Client: The target is a DUF222 domain-containing protein from Pseudomonadota.

Target sequence: MDQMDERVARLKTAEDCEQFAKNALERNRPDLANEARKRAVELRAEACSASTQVEQECLAAVYAYEEVLTAKKHHRARASTTWQAINRHGLLHAVERAVNRGAELPHHPALLEMGLQDHAFEAVVVRHPELFSAQTVQRSRRRVDEWKRIPQSLRVKDGSSGGARTTMDDGIDRADDSRVERITR

Starting binder: SDWENLTDDELEVINEYLEKHRDEIMENPEVGRRYEEAQDSGSPELLLEALRAFRRYRRRRRRQ

Predicted starting complex, target first:
Amino acid sequence: MDQMDERVARLKTAEDCEQFAKNALERNRPDLANEARKRAVELRAEACSASTQVEQECLAAVYAYEEVLTAKKHHRARASTTWQAINRHGLLHAVERAVNRGAELPHHPALLEMGLQDHAFEAVVVRHPELFSAQTVQRSRRRVDEWKRIPQSLRVKDGSSGGARTTMDDGIDRADDSRVERITR
Amino acid sequence: SDWENLTDDELEVINEYLEKHRDEIMENPEVGRRYEEAQDSGSPELLLEALRAFRRYRRRRRRQ
């Protein structure tokens, strides 16, 4: 449905897309930056040589999440916990874990601002409901419906705040020295 | 320690801890390289190696 700008469509590597997005932002063209970021995500997923379409979509969702992390941290960031879950349990499990643990949805407004909402973890689940648990599908459908029903004026729509996420999601530091020492004893 | 017995939630805690200290980790080239390798690979084993290297570095710095 959406048509990609021809200049973005000709980009062949995720790195070229990232440079294009940076240049577009310097020229006050966030629309082109968003298209380039979307293409970068898709190129990275394609490069993994996934064996199925759903696996390629899962990978794209992980890379889209990394775009959110990178924007918040101002350096290239990896979704380390997600990749560790992928390595141990596979792509479908990692997506399911992400949906079930992402109740606060702090990254969906950033995905929308970046034009990456189609690559949300919940979006993958809704497109492939037969491959996930009933609870995960129900949760994903509820969130997608909520996103569609939020009036545009109530969504986080400004890109200027980009706001650094605190390392404390609920005001409690779960990753202090004592906790890590107990985990690794 | 046995990385195979760590849960995904426990790995998440370790990931958050290391990211919180990223600037300090990157001060030491050897620790930084281990951390980046762990992030790139998604390997829990490499993550634990990076954590141990970082904690050794912090202990030495505090004694100096």
């Amino acid at each position: 449905m959406d048509q990609m700008d021809e200049r973005v469509a000709r980009l062949k590597t995720a790195e070229d897309c990232e440079q294009f997005a940076k240049n577009a932002l310097e020229r006050n063209r966030p629309d082109l930056a968003n298209e380039a970021r979307k293409r970068a995500v898709e190129l990275r997923a394609e490069a993994c040589s996934a064996s199925t379409q759903v696996e390629q979509e899962c990978l794209a969702a992980v890379y889209a999440y990394e775009e959110v992390l990178t924007a918040k941290k101002h350096h290239r960031a990896r979704a380390s916990t997600t990749w560790q879950a992928i390595n141990r349990h596979g792509l479908l499990h990692a997506v399911e874990r992400a949906v079930n643990r992402g109740a606060e949805l702090p990254h969906h407004p950033a995905l929308l601002e970046m034009g990456l909402q189609d690559h949300a973890f919940e979006a993958v689940v809704v497109r492939h409901p037969e491959l996930f648990s009933a609870q995960t599908v129900q949760r994903s459908r509820r969130r997608v419906d909520e996103w569609k029903r939020i009036p545009q004026s109530l969504r986080v729509k400004d890109g200027s705040s980009g706001g650094a996420r605190t390392t404390m999601d609920d005001g409690i530091d779960r990753a202090d020295d004592s906790r890590v020492e107990r985990i690794t004893r | 320690s046995d990385w195979e017995n760590l849960t995904d939630d426990e790995l998440e805690v370790i990931n958050e801890y290391l990211e919180k200290h990223r600037d300090e980790i990157m001060e030491n080239p050897e620790v930084g390289r281990r951390y980046e390798e762990a992030q790139d690979s998604g390997s829990p084993e490499l993550l634990l190696e990076a954590l141990r290297a970082f904690r050794r570095y912090r202990r030495r710095r505090r004694r100096q």

Consultant: All structures and outcomes here are computed predictions, not measurements.

Client: What do N15D and Y17L do in the binder's first helix?

Consultant: Predicted binding is weaker. Asp15 trades Asn15's hydrogen bonds to target Thr81 and Gln84 for one to Ser80. Leu17 still meets target Val180 but lacks the hydroxyl for Tyr17's bond to Asp177. Either loss could matter.

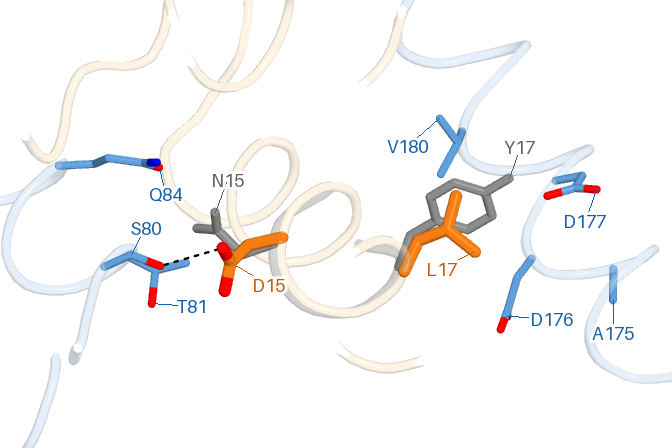
Y17L and N15D near target Thr81, Gln84 and Asp177, with old side chains gray, new ones orange and target residues blue. In every panel, a dashed line is a polar contact in that particular model; the description keeps to bonds found in a majority of the models.

Client: And D8E, L11Q and E12D, early in that helix?

Consultant: Predicted affinity is much lower, with no reliable placement of the binder. In the incumbent, Asp8 and Leu11 engage target Arg88, while Glu12 pairs with Arg97 and Arg101. The swaps preserve charge, so altered reach or lost hydrophobic packing may be responsible.

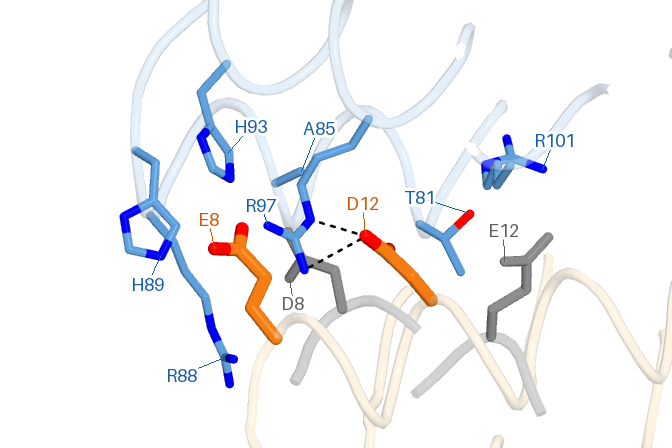
D8E and E12D beside target Arg88, Arg97 and Arg101.

Client: What about S1E, E10S and R58E?

Consultant: They underperform in silico. Binder position 1 stays free, and Ser10 touches target Ile183 as Glu10 does. In the third helix, reversing Arg58's charge removes its salt bridge to target Asp177, the likeliest cause.

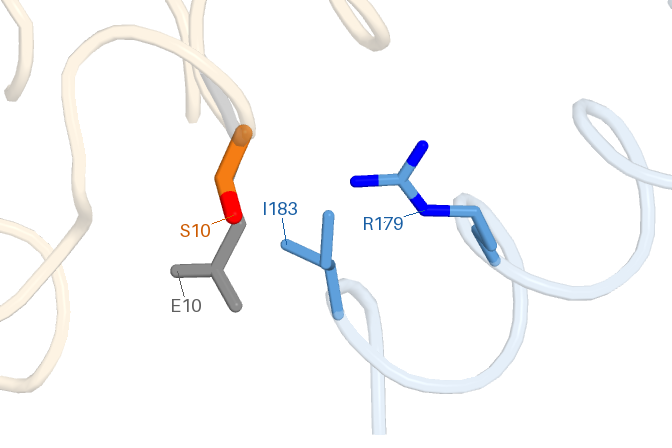
E10S with target Arg179 and Ile183.

Client: How do E19M, R22Y and L47M fare?

Consultant: The modelled interaction gets far weaker, leaving the pose uncertain. Methionine cannot reproduce binder Glu19's salt bridge to target Lys73, which may explain it. However, Arg22, against target His75, and third-helix Leu47, grazing Gln84, change too.

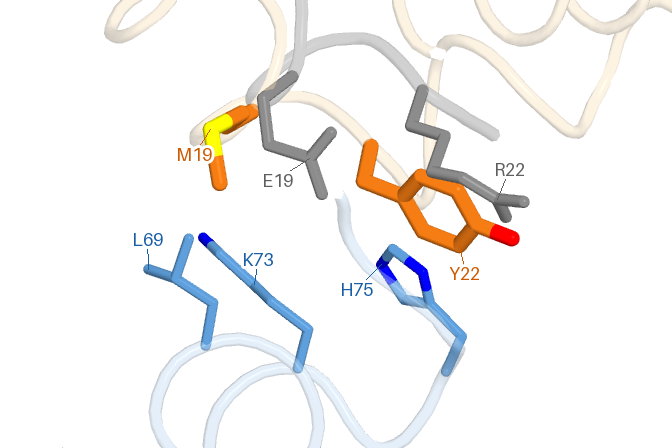
E19M and R22Y near target Lys73 and His75.

Client: Suppose we make T7H, L11E and E12A?

Consultant: That is predicted to destabilize the complex. The binder shifts: Glu11 meets target Thr81 in place of Leu11's contact with Arg88, and His7, in the opening loop, reaches Arg97 and Arg101. Ala12 cannot form Glu12's salt bridges to those arginines, and histidine is probably a poor substitute.

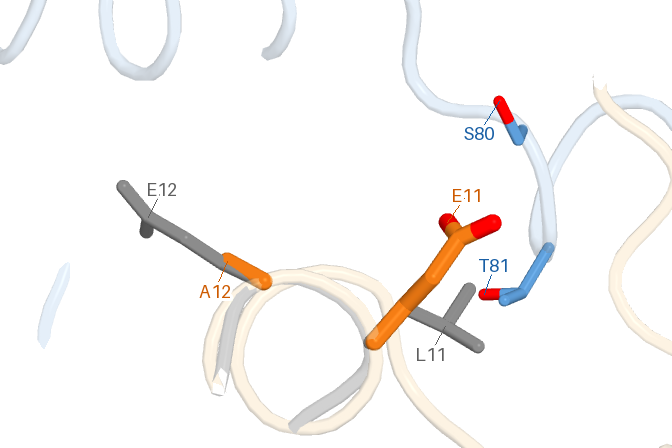
L11E and E12A near target Ser80 and Thr81, with the old binder overlaid on the new pose.

Client: What happens with E4Q and D8E?

Consultant: Predicted affinity is about the same. Binder position 4 only brushes target Arg88 either way. The longer Glu8 exchanges Asp8's bonds to target Arg88 and His89 for bonds to Arg97 and His93. This basic patch seems to accept either acid, so D8E alone is unlikely to explain the second trial.

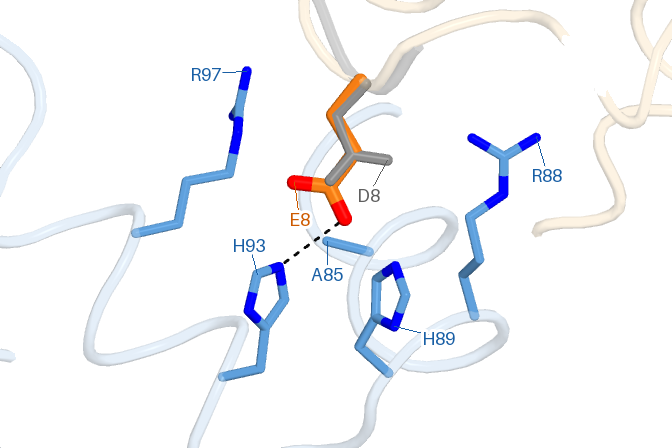
D8E among target Arg88, His89, His93 and Arg97.

Client: And E16R with D40G?

Consultant: Predicted binding is far weaker, and no dependable pose emerges. Binder Glu16 pairs with target Arg174, which an arginine could repel. Asp40 only skims target Arg78, but glycine might loosen the binder's second helix.

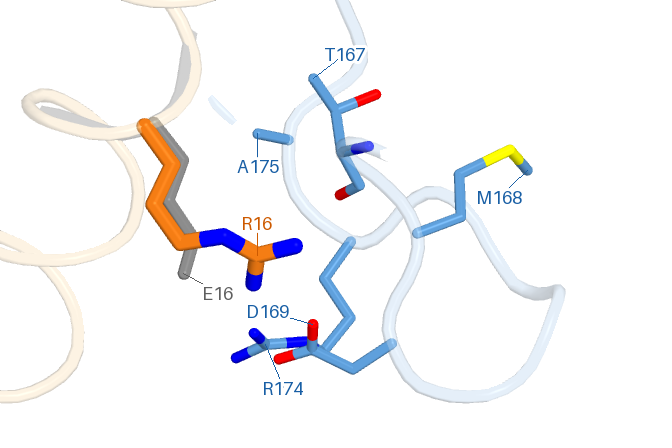
E16R near target Met168 and Arg174, overlaid on the incumbent's pose.

Client: What comes of E12Y and L48R?

Consultant: They underperform badly in silico, without a credible docking. Tyrosine puts a bulky, neutral ring where binder Glu12 pairs with target Arg97 and Arg101. Third-helix Leu48 hardly reaches target Thr184, so any harm from arginine there might involve the binder's own fold.

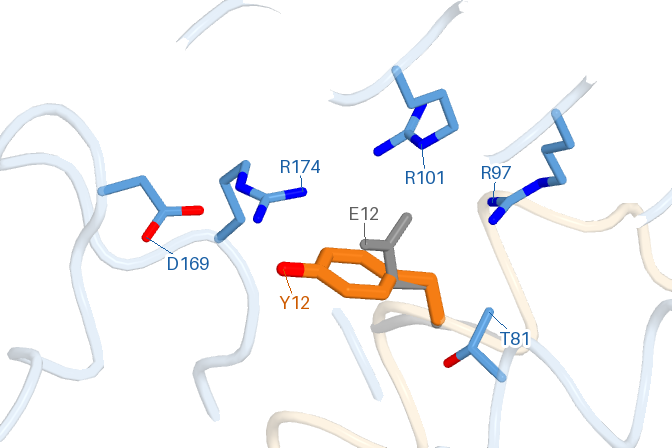
E12Y near target Thr81, Arg97 and Arg101, overlaid on the incumbent's pose.

Client: How about L6N and D9N?

Consultant: The modelled interaction gets weaker. Loop residue Leu6's backbone hydrogen bond to target Arg88 disappears, as do Asp9's salt bridges to Arg97 and Arg101. Neither asparagine finds a lasting partner, and the missing charge plausibly contributes.

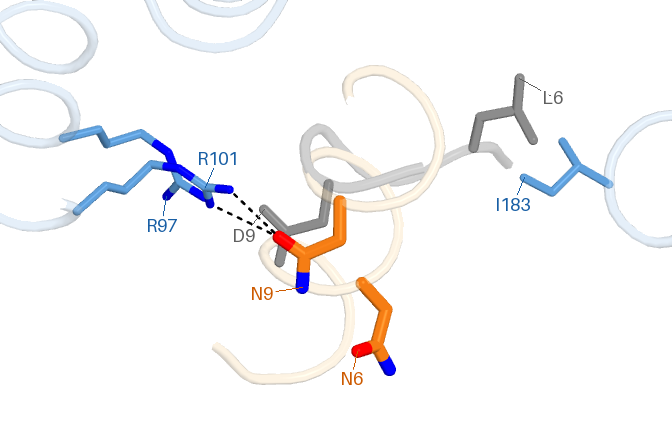
D9N and L6N with target Arg97, Arg101 and Ile183.

Client: What does E12D do alongside L47R?

Consultant: Predicted affinity drops sharply, and the binding position is unresolved. Aspartate may be too short to reach Glu12's arginine partners, while Arg47 puts charge on a largely inward-looking or peripheral site that scarcely meets target Gln84. Every replacement of binder Glu12 so far accompanies a loss, though always with other swaps.

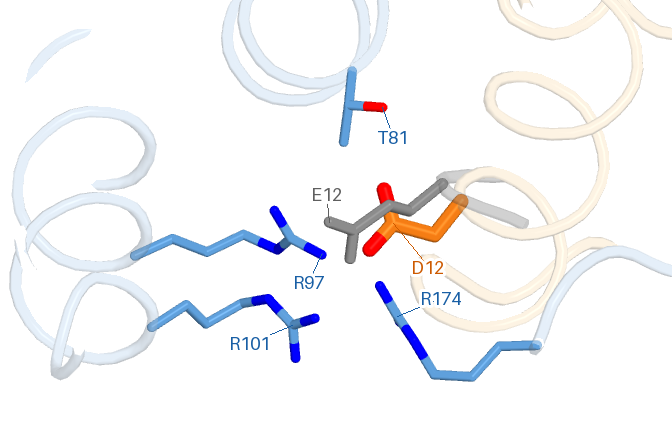
E12D near target Thr81, Arg97 and Arg101, overlaid on the incumbent's pose.

Client: And L6H, Y17K and L51Y?

Consultant: They are predicted to destabilize the complex greatly, with no trustworthy pose. Besides altering the loop that binds target Arg88, they replace binder Tyr17 and Leu51, which both lie against target Val180. Losing one ring and introducing another could spoil that fit.

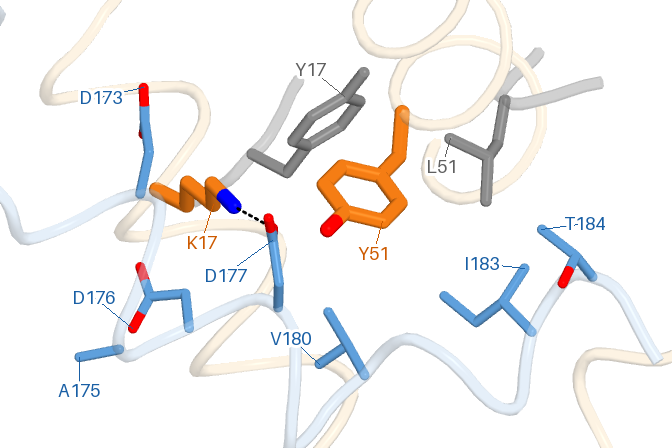
Y17K and L51Y near target Asp177, Val180 and Thr184.

Client: What about W3D and E16V?

Consultant: Predicted binding is stronger, so this becomes the incumbent. Val16 gives up Glu16's salt bridge to target Arg174 and nestles against Met168. In the opening loop, Asp3 grazes target Arg88, whereas Trp3 has no stable contact. Either nonpolar packing or added negative charge could help.

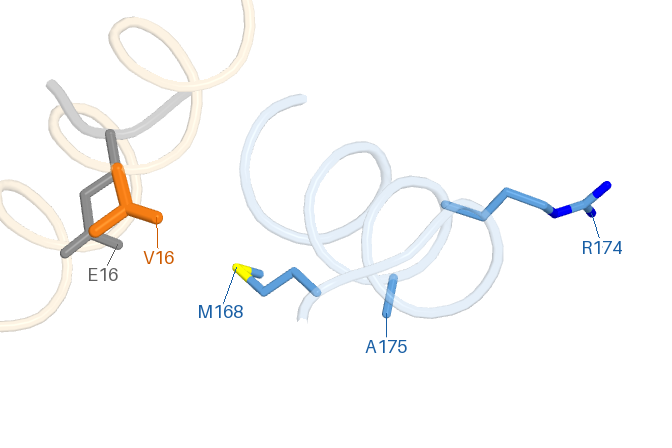
E16V with target Met168, Arg174 and Ala175.

Client: On that background, what do E10D, R22Y and Q39R give?

Consultant: The modelled interaction is essentially unchanged. Asp10 adds a salt bridge to target Arg179, Tyr22 keeps Arg22's contact with His75, and second-helix Arg39 bonds to the backbone of target Arg76. Binder Asp40 loses a salt bridge to target Arg78, perhaps cancelling the gains.

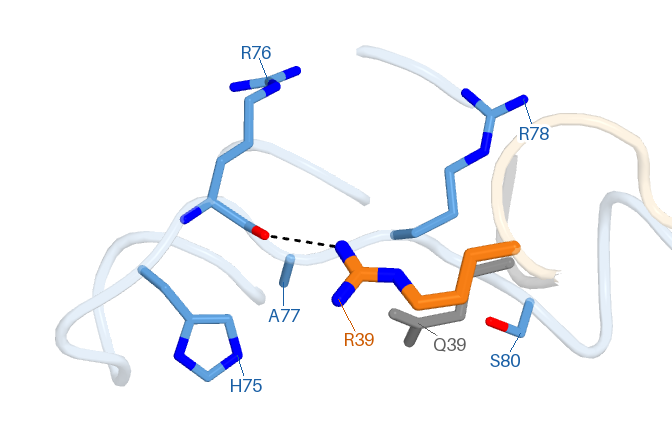
Q39R near target Arg76, Arg78 and Ser80.

Client: And H21N with R22Y and Q39R?

Consultant: Again, predicted affinity holds level, and the incumbent stays. Asn21, in the first helix, loses His21's faint contact with target Asp173. Tyr22 and Arg39 behave as before, and Asp40's salt bridge again disappears.

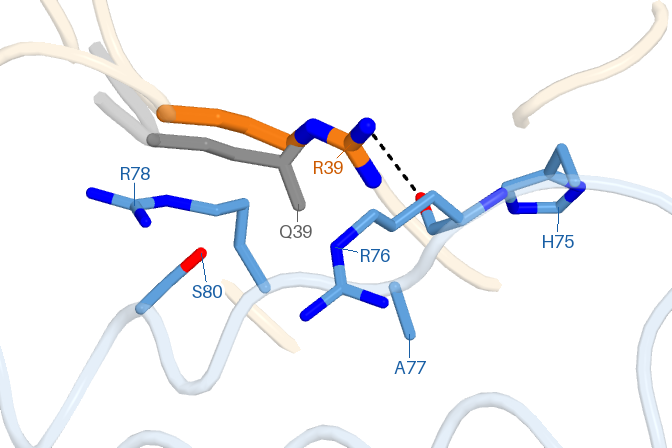
Q39R beside target His75, Arg76 and Arg78.

Client: What about D2S, H21N and R22Y?

Consultant: This outperforms the incumbent in silico and replaces it. Tyr22 still rests on target His75, while Ser2 and Asn21 have no steady partners, so the swapped residues' contacts don't explain the gain. Elsewhere, binder Glu12 and Gln39 gain hydrogen bonds to target Thr81 and Ser80. Compared with the previous trial, adding D2S or keeping Gln39 could make the difference.

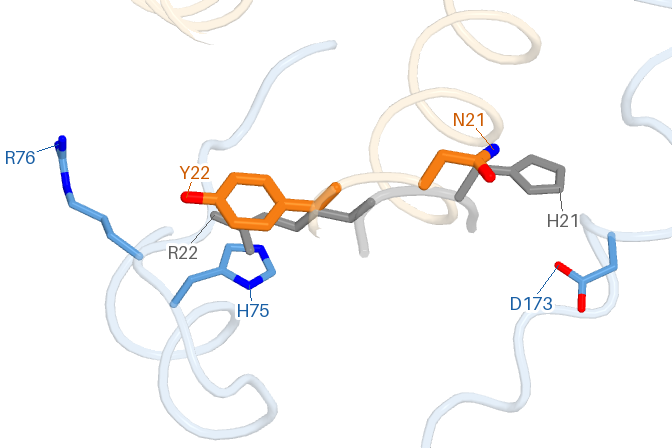
R22Y and H21N near target His75, Arg76 and Asp173.

Client: Which design is best overall?

Consultant: That one, carrying D2S, W3D, E16V, H21N and R22Y. Its predicted binding is much stronger than the starting binder's, with a confidently modelled interface.

Final binder: SSDENLTDDELEVINVYLEKNYDEIMENPEVGRRYEEAQDSGSPELLLEALRAFRRYRRRRRRQ

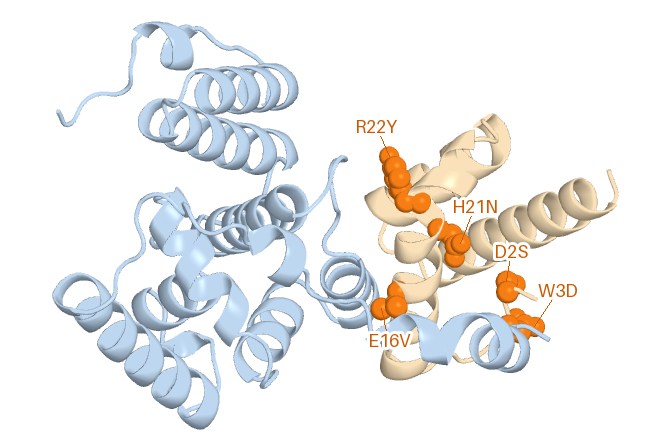
The final complex, target pale blue and binder pale orange, with side chains that differ from the start as orange spheres.

Client: What does this target want from a binder?

Consultant: The predictions favor a first helix that matches the target's charges: an acid at binder position 8 for Arg88 and Arg97, Glu19 for Lys73, and Lys20 for Asp173 and Asp176. Glu12 and Asn15 supply hydrogen bonds around target Thr81. Nonpolar Val13 and Ile14 cover target Ile183, Val16 now meets Ile172, and Tyr17 and Leu51 share Val180. From the other helices, Asp40 pairs with target Arg78, while Arg55 and Arg58 face Glu181 and Asp177.

Since the swaps come in groups, the cautions are inferences. The predictions argue against replacing binder Glu12 or Tyr17, neutralizing Asp9 or Glu19, reversing the charge at 16 or 58, and putting arginine at 47 or 48.